# Side-chain recognition between a minibinder and a Ner domain protein

The target was a Ner winged helix-turn-helix DNA-binding domain-containing protein from Tistrella, possibly a single domain of it.

Target sequence: MTLSVPTDPYVRTAWIVMQLRLRNTSLAEIARAHGWSKSVVSQALRSPLYLQEVAIADALDLTPEALFPERYDAAGHRRHPVKSTARSGGRNVEGKRPRRHAGAA

Starting minibinder, 88 residues: PSLAEEEAMLKAEYEKIAAEYEKIKGSGDAKAMKKLTKRAIKNLGQAAELLGRTPPSDQALALKIEAIMSGLIPIIANLKRLVKEKEA

Structure prediction before any mutation:
């Protein structure tokens, strides 16, 4: 592993917040950029929310597999597939919609 | 409390954690190390939460919080390794 992503989910959560700040961004900024609530982006740190996971990993210049390896199998397939009933565009991984404005700060 | 006052409280807690870590890291006391691990993870989570509330323009405060987090992460990793070795 060329990157030292912490394996403990709680430590990794804190590490992600710090790494985003070092890159002049944040979970709140990611949420704003995608029209999501900050809470749904934060939830992706501990739960398999594919769209938010991808956005967080992209902000860190990592793949989702590198950032959340436990969410992928040995072949690189996601253990929690994105729901197939979602249509292209505007898709919500667990039935939640992206928010139009930031929630309470 | 102001954000700066919150940082000062987290720093004081970090200093206590770091001092306790130096005291017990060679002791073999897995119970004490597990307790300190939980305390350190709590301090880290609070620091991360405060960092998230720190305005982008306040780089001086952010650096102080990041210093706490940068100190805690290796302490937690070492404590977890030491506990695992002791309980293996």
């Amino acid at each position: 592993m060329t990157l030292s992503v912490p394996t403990d989910p709680y430590v990794r959560t804190a590490w992600i917040v710090m790494q985003l700040r070092l890159r002049n961004t944040s979970l709140a900024e990611i949420a704003r950029a995608h029209g999501w609530s900050k809470s749904v982006v934060s939830q992706a740190l501990r739960s398999p929310l594919y769209l938010q996971e991808v956005a967080i990993a992209d902000a860190l210049d990592l793949t989702p597999e590198a950032l959340f390896p436990e969410r992928y199998d040995a072949a690189g397939h996601r253990r929690h597939p994105v729901k197939s009933t979602a249509r292209s565009g505007g898709r919500n991984v667990e039935g939640k919609r992206p928010r139009r404005h930031a929630g309470a700060a | 409390p102001s954000l700066a006052e919150e940082e000062a409280m987290l720093k004081a807690e970090y200093e206590k954690i770091a001092a306790e870590y130096e005291k017990i890291k060679g002791s073999g006391d897995a119970k004490a190390m597990k307790k300190l691990t939980k305390r350190a993870i709590k301090n880290l989570g609070q620091a991360a939460e405060l960092l998230g509330r720190t305005p982008p323009s306040d780089q001086a405060l952010a650096l102080k919080i990041e210093a706490i987090m940068s100190g805690l992460i290796p302490i937690i990793a070492n404590l977890k390794r030491l506990v695992k070795e002791k309980e293996a």

The site centered on a target helix presenting Tyr10, Val11, Ala14, Trp15, Val17 and Met18, a largely nonpolar strip with Asp8 at one end and Arg21 at the other. The binder met it with its second and third helices and the loop between them. All structures and effects on binding described here were computed, and none was measured.

## 1. L44K

Leu44, in the binder's second helix, lay against target Val11 and Ala14. When it was replaced with lysine, computed binding went down sharply. The mutant could not be placed reliably on the target, probably because these small nonpolar residues offered nothing to compensate for burying a charge.

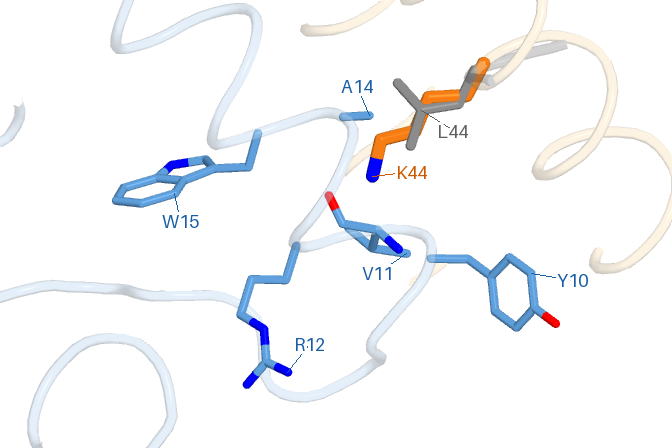
L44K overlaid on the earlier pose, with the old side chain gray, the new one orange, and target Tyr10, Val11, Arg12, Ala14 and Trp15 blue. Dashes in these pictures mark polar contacts in a single prediction; the text follows the consensus of the predictions, so the two can differ.

## 2. E66W

Tryptophan replaced Glu66, a third-helix residue that touched target Met18. Predicted affinity was far lower, and no dependable binding arrangement emerged. The rigid indole may have been too bulky for the space beside Met18.

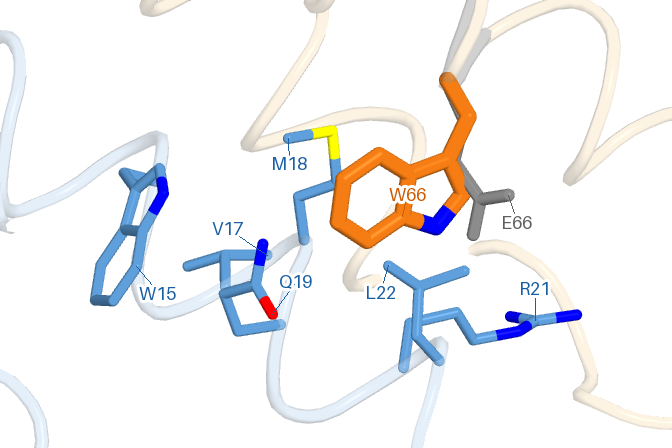
E66W overlaid on the earlier pose, near target Trp15, Met18, Arg21 and Leu22.

## 3. P56F

Pro56, in the binder's loop, only grazed target Arg21. With phenylalanine in its place, the modelled interaction got much stronger. The ring rested against target Arg21, Asn24 and Thr25, and likely extended the interface over surface that proline was too short to cover. This mutant became the running best.

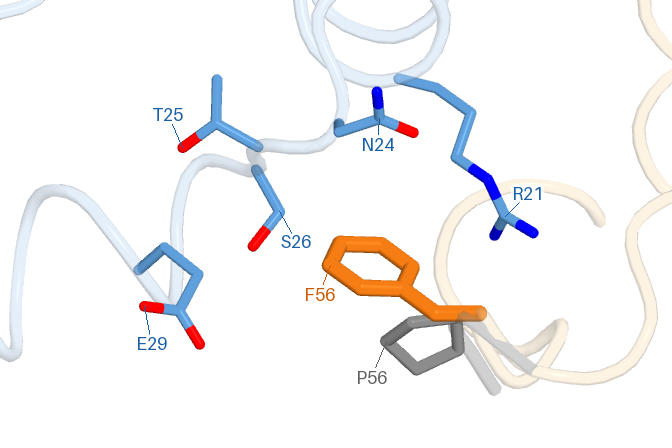
P56F beside target Arg21, Asn24, Thr25, Ser26 and Glu29.

## 4. P55D

The neighboring Pro55, whose backbone hydrogen-bonded to target Arg21, was changed to aspartate. The substitution was predicted to be strongly deleterious. The hydrogen bond persisted, so the contacts did not explain the loss. One possibility was that proline's ring had held the loop in a shape suited to the target.

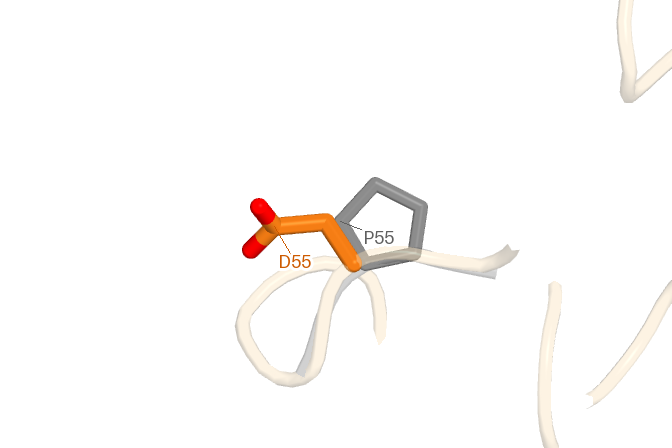
P55D in the binder's loop, with no target residue near enough to be drawn.

## 5. L51D

Aspartate was substituted for Leu51, which reached from the second helix to target Val17, Met18 and Arg21. This was predicted to impair binding severely, and it left the binder's placement uncertain. Any attraction to Arg21 was probably outweighed by the loss of nonpolar contact and the cost of stripping water from a carboxylate.

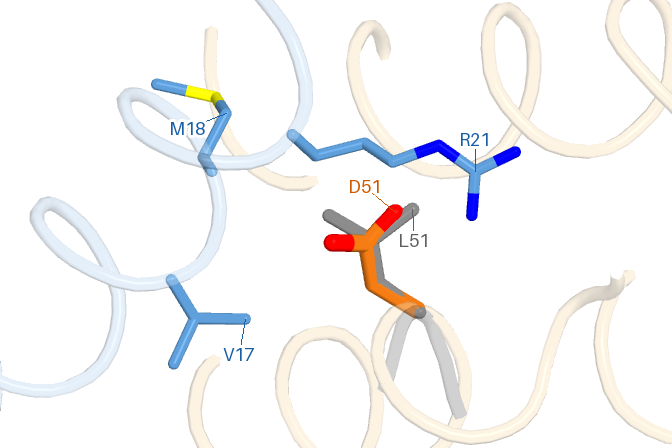
L51D overlaid on the earlier pose, with target Val17, Met18 and Arg21.

## 6. F56Q

Binder Phe56, which covered target Arg21, Asn24 and Thr25, was exchanged for glutamine. Computed binding went down. Glutamine still touched Arg21 and Asn24 and hydrogen-bonded to the latter, but no longer met Thr25. Elsewhere, binder Ile41 gained contact with target Tyr10, while binder Glu66 lost one with target Leu22. An added hydrogen bond apparently could not make up for the broad aromatic face.

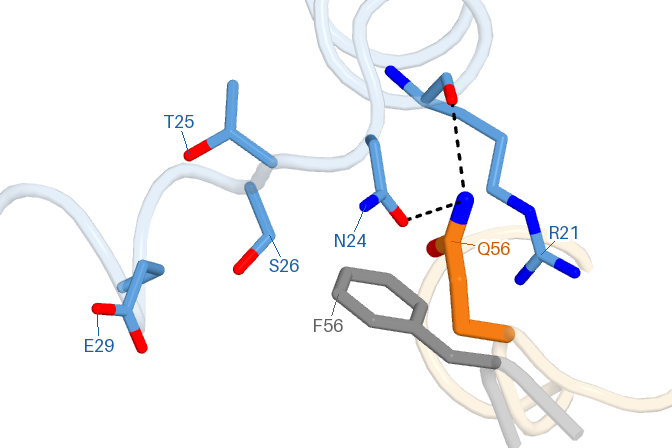
F56Q with target Arg21, Asn24, Thr25, Ser26 and Glu29.

## 7. K80R

Lys80, in the third helix, lay against target Asp8 and formed a salt bridge with it. Changing it to arginine gave a lower predicted affinity. Both the packing and the salt bridge remained, leaving no evident cause in the contacts; conserving the charge was not sufficient.

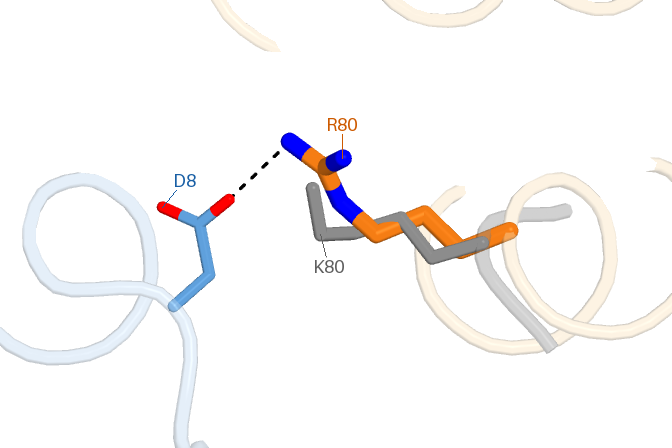
K80R opposite target Asp8.

## 8. M69I

Isoleucine took the place of Met69, which spanned target Ala14 and Met18 from the third helix. The substitution was predicted to be neutral and was not carried forward. The shorter, branched side chain kept Met18 but lost Ala14, while binder Ile41 picked up target Tyr10. Either these changes offset each other or the reach to Ala14 mattered little.

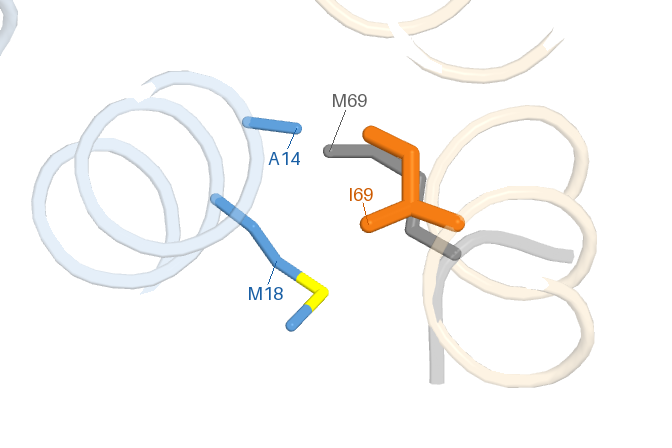
M69I next to target Ala14 and Met18.

## 9. I76L

Ile76, a third-helix contact for target Val11, was converted to its isomer leucine. The modelled interaction got weaker. Leucine still touched Val11, but binder Lys80, one turn away, lost both its packing and its salt bridge with target Asp8. Moving the branch point may have shifted this end of the helix enough to separate the pair.

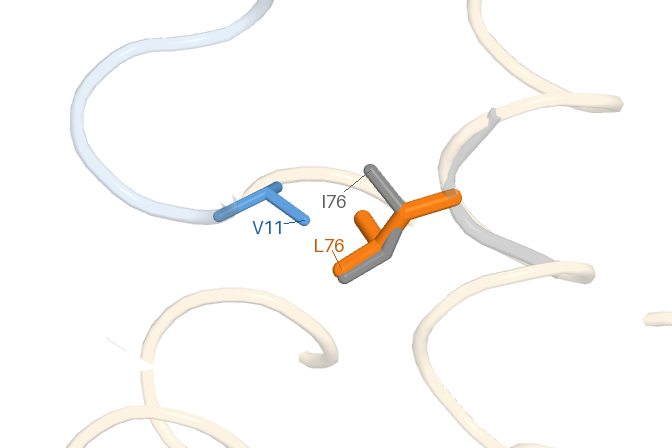
I76L beside target Val11.

## 10. P55A

Binder Pro55, linked through its backbone to target Arg21, was replaced with alanine. Predicted affinity was lower. The backbone bond survived; binder Ile41 gained target Tyr10, and binder Glu66 lost target Leu22. Since alanine and aspartate both fell short, proline's restraint on the loop was a plausible common factor, with aspartate's charge perhaps adding to its larger penalty.

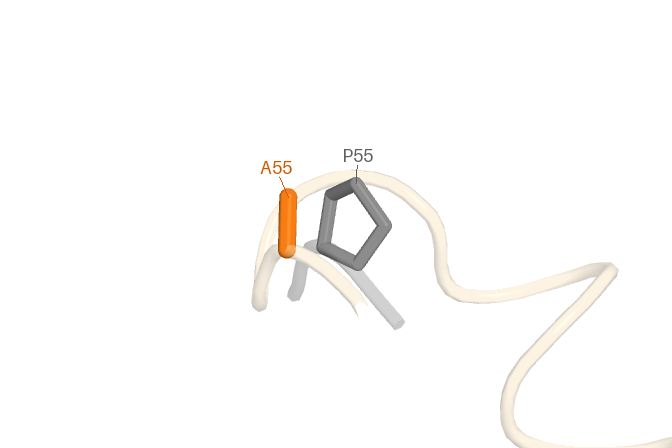
P55A in the binder's loop, with no target residue within drawing range.

## 11. F56L

Leucine was substituted for binder Phe56, the ring lying on target Arg21, Asn24 and Thr25. The change was predicted to impair binding. Leucine touched target Arg21 and Glu29 but left Asn24 and Thr25. New contacts from binder Ile41 to target Tyr10, and a backbone hydrogen bond between binder Asp58 and target Arg21, did not compensate. Taken with F56Q, this suggested that the ring's size and flatness mattered beyond its hydrophobicity.

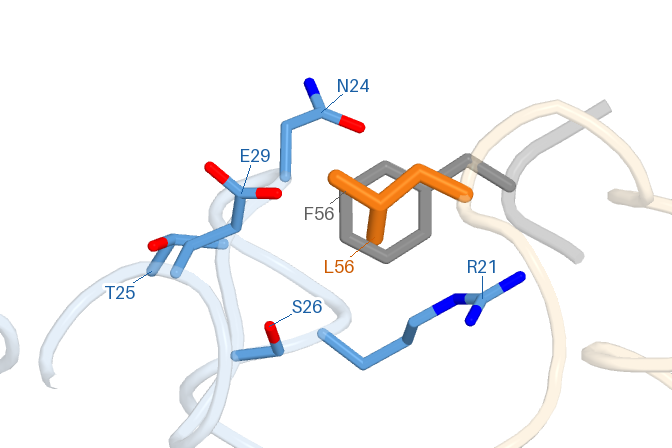
F56L among target Arg21, Asn24, Thr25, Ser26 and Glu29.

## 12. E66M

In the running best, Glu66 touched target Met18 and Leu22. When it was changed to methionine, computed binding went up. Met66 kept both contacts and added target Arg21. A flexible, uncharged chain probably suited this nonpolar patch better than a carboxylate, and could adapt where tryptophan, tried in the starting design, apparently could not. The mutant, carrying P56F and E66M, became the running best.

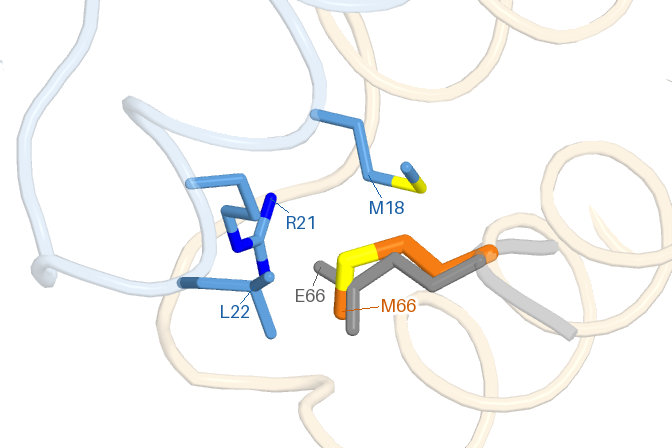
E66M with target Met18, Arg21 and Leu22.

## 13. L51H

Histidine replaced binder Leu51, which now made a backbone hydrogen bond to target Arg21 as well as nestling against Val17, Met18 and Arg21. The modelled interaction got far weaker, and the mutant had no well-defined position on the target. A polar, planar ring seemed a poor match for the surface that leucine had filled.

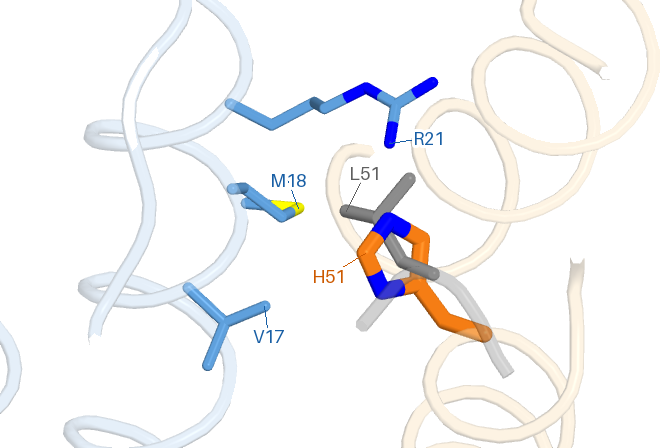
L51H overlaid on the earlier pose, beside target Val17, Met18 and Arg21.

## 14. A62S

Ala62, in the third helix, made only marginal contact with target Arg21. Its replacement with serine was predicted to be deleterious. Serine hydrogen-bonded to Arg21, but binder Leu51 lost its contacts with target Val17 and Met18. The new polar bond may have come at the expense of more valuable nonpolar packing.

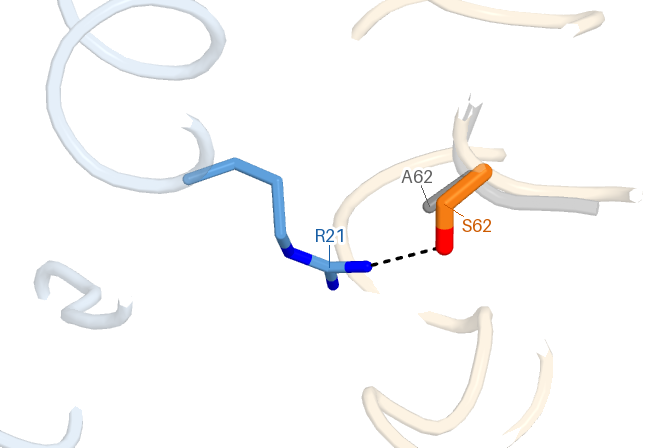
A62S near target Arg21.

## 15. G52E

Glutamate was introduced at Gly52, a second-helix position with no consistent target contact. Predicted affinity was higher. The new side chain lay along target Val17 and formed a salt bridge with target Lys38. Both parts of it probably contributed, the methylenes covering nonpolar surface and the carboxylate meeting an opposite charge. G52E joined P56F and E66M in the running best.

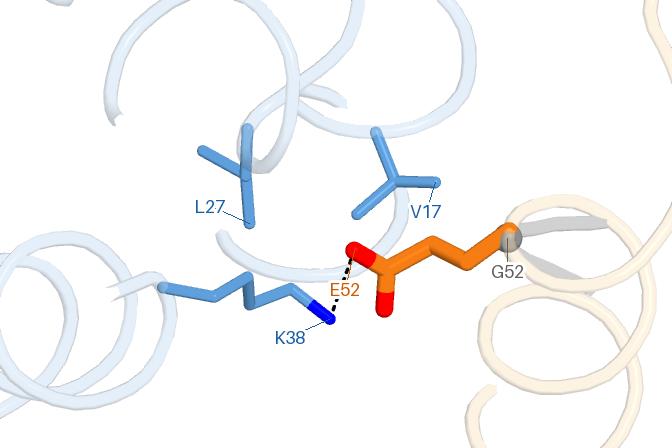
G52E with target Val17, Leu27 and Lys38.

## 16. L51F

Binder Leu51, still seated on target Val17, Met18 and Arg21, was enlarged to phenylalanine. Computed binding went down steeply. The ring touched the same residues, but the backbone hydrogen bond to Arg21 disappeared, binder Ala48 lost target Val17, and binder Met66 lost target Leu22. The larger side chain probably wedged the surfaces apart, implying that this position depended on shape as well as nonpolar character.

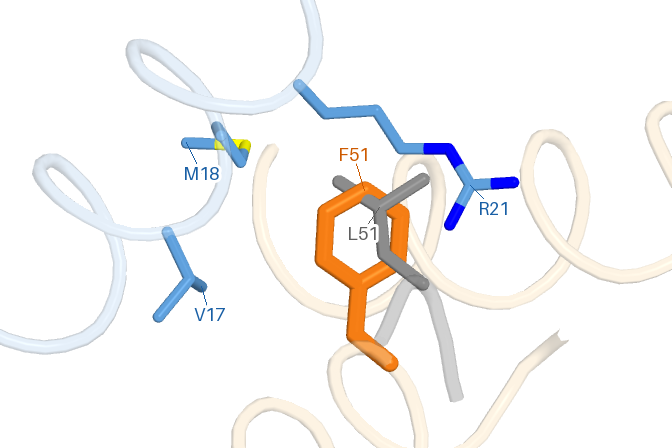
L51F against target Val17, Met18 and Arg21.

## 17. I41Y

Ile41, which met target Tyr10 from the second helix, was changed to tyrosine. Predicted affinity was essentially unchanged, and the substitution was not kept. Tyrosine retained the Tyr10 contact and also touched and hydrogen-bonded to target Asp8. At this edge of the site, the new bond may simply have replaced bonds to water.

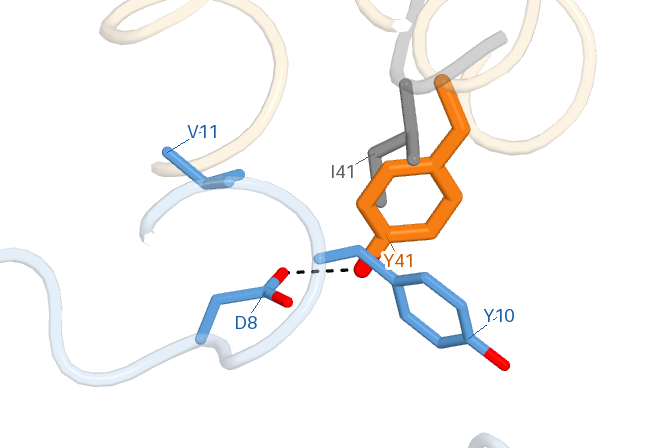
I41Y beside target Asp8, Tyr10 and Val11.

## The best design and what the predictions favored

The best design combined G52E, P56F and E66M. Its interface was modelled with confidence, and its predicted affinity was far higher than that of the starting design.

Final sequence: PSLAEEEAMLKAEYEKIAAEYEKIKGSGDAKAMKKLTKRAIKNLGQAAELLERTPFSDQALALKIMAIMSGLIPIIANLKRLVKEKEA

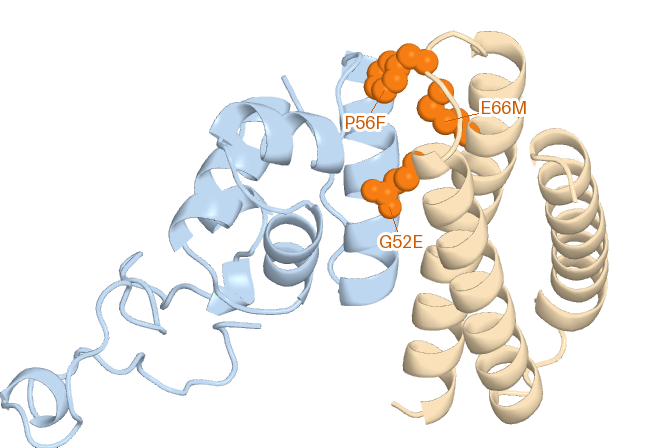
The final complex, with the target pale blue, the binder pale orange, and the side chains changed by G52E, P56F and E66M as orange spheres.

The predictions favored a closely fitted nonpolar face along the target helix. Binder Leu44 covered target Val11 and Ala14, and binder Leu51 covered Val17, Met18 and Arg21. Position 66 did best with flexible methionine, while position 69 accepted methionine or isoleucine, and position 41 isoleucine or tyrosine. Binder Ala48 and Ile73 completed this face but were never varied.

Around target Arg21, the predictions favored proline at binder position 55 and an aromatic ring at 56, with backbone hydrogen bonds from binder Thr54 and Pro55. Charges were best placed at the margins, where binder Glu52 paired with target Lys38 and binder Lys80 with target Asp8.

The predictions argued against charged or polar side chains at the central leucines, bulky rings at binder positions 51 and 66, and even the conservative substitutions I76L and K80R. Added hydrogen bonds from Gln56, Ser62 or Tyr41 of the binder brought no computed gain, so the predictions gave no reason to trade close packing for them.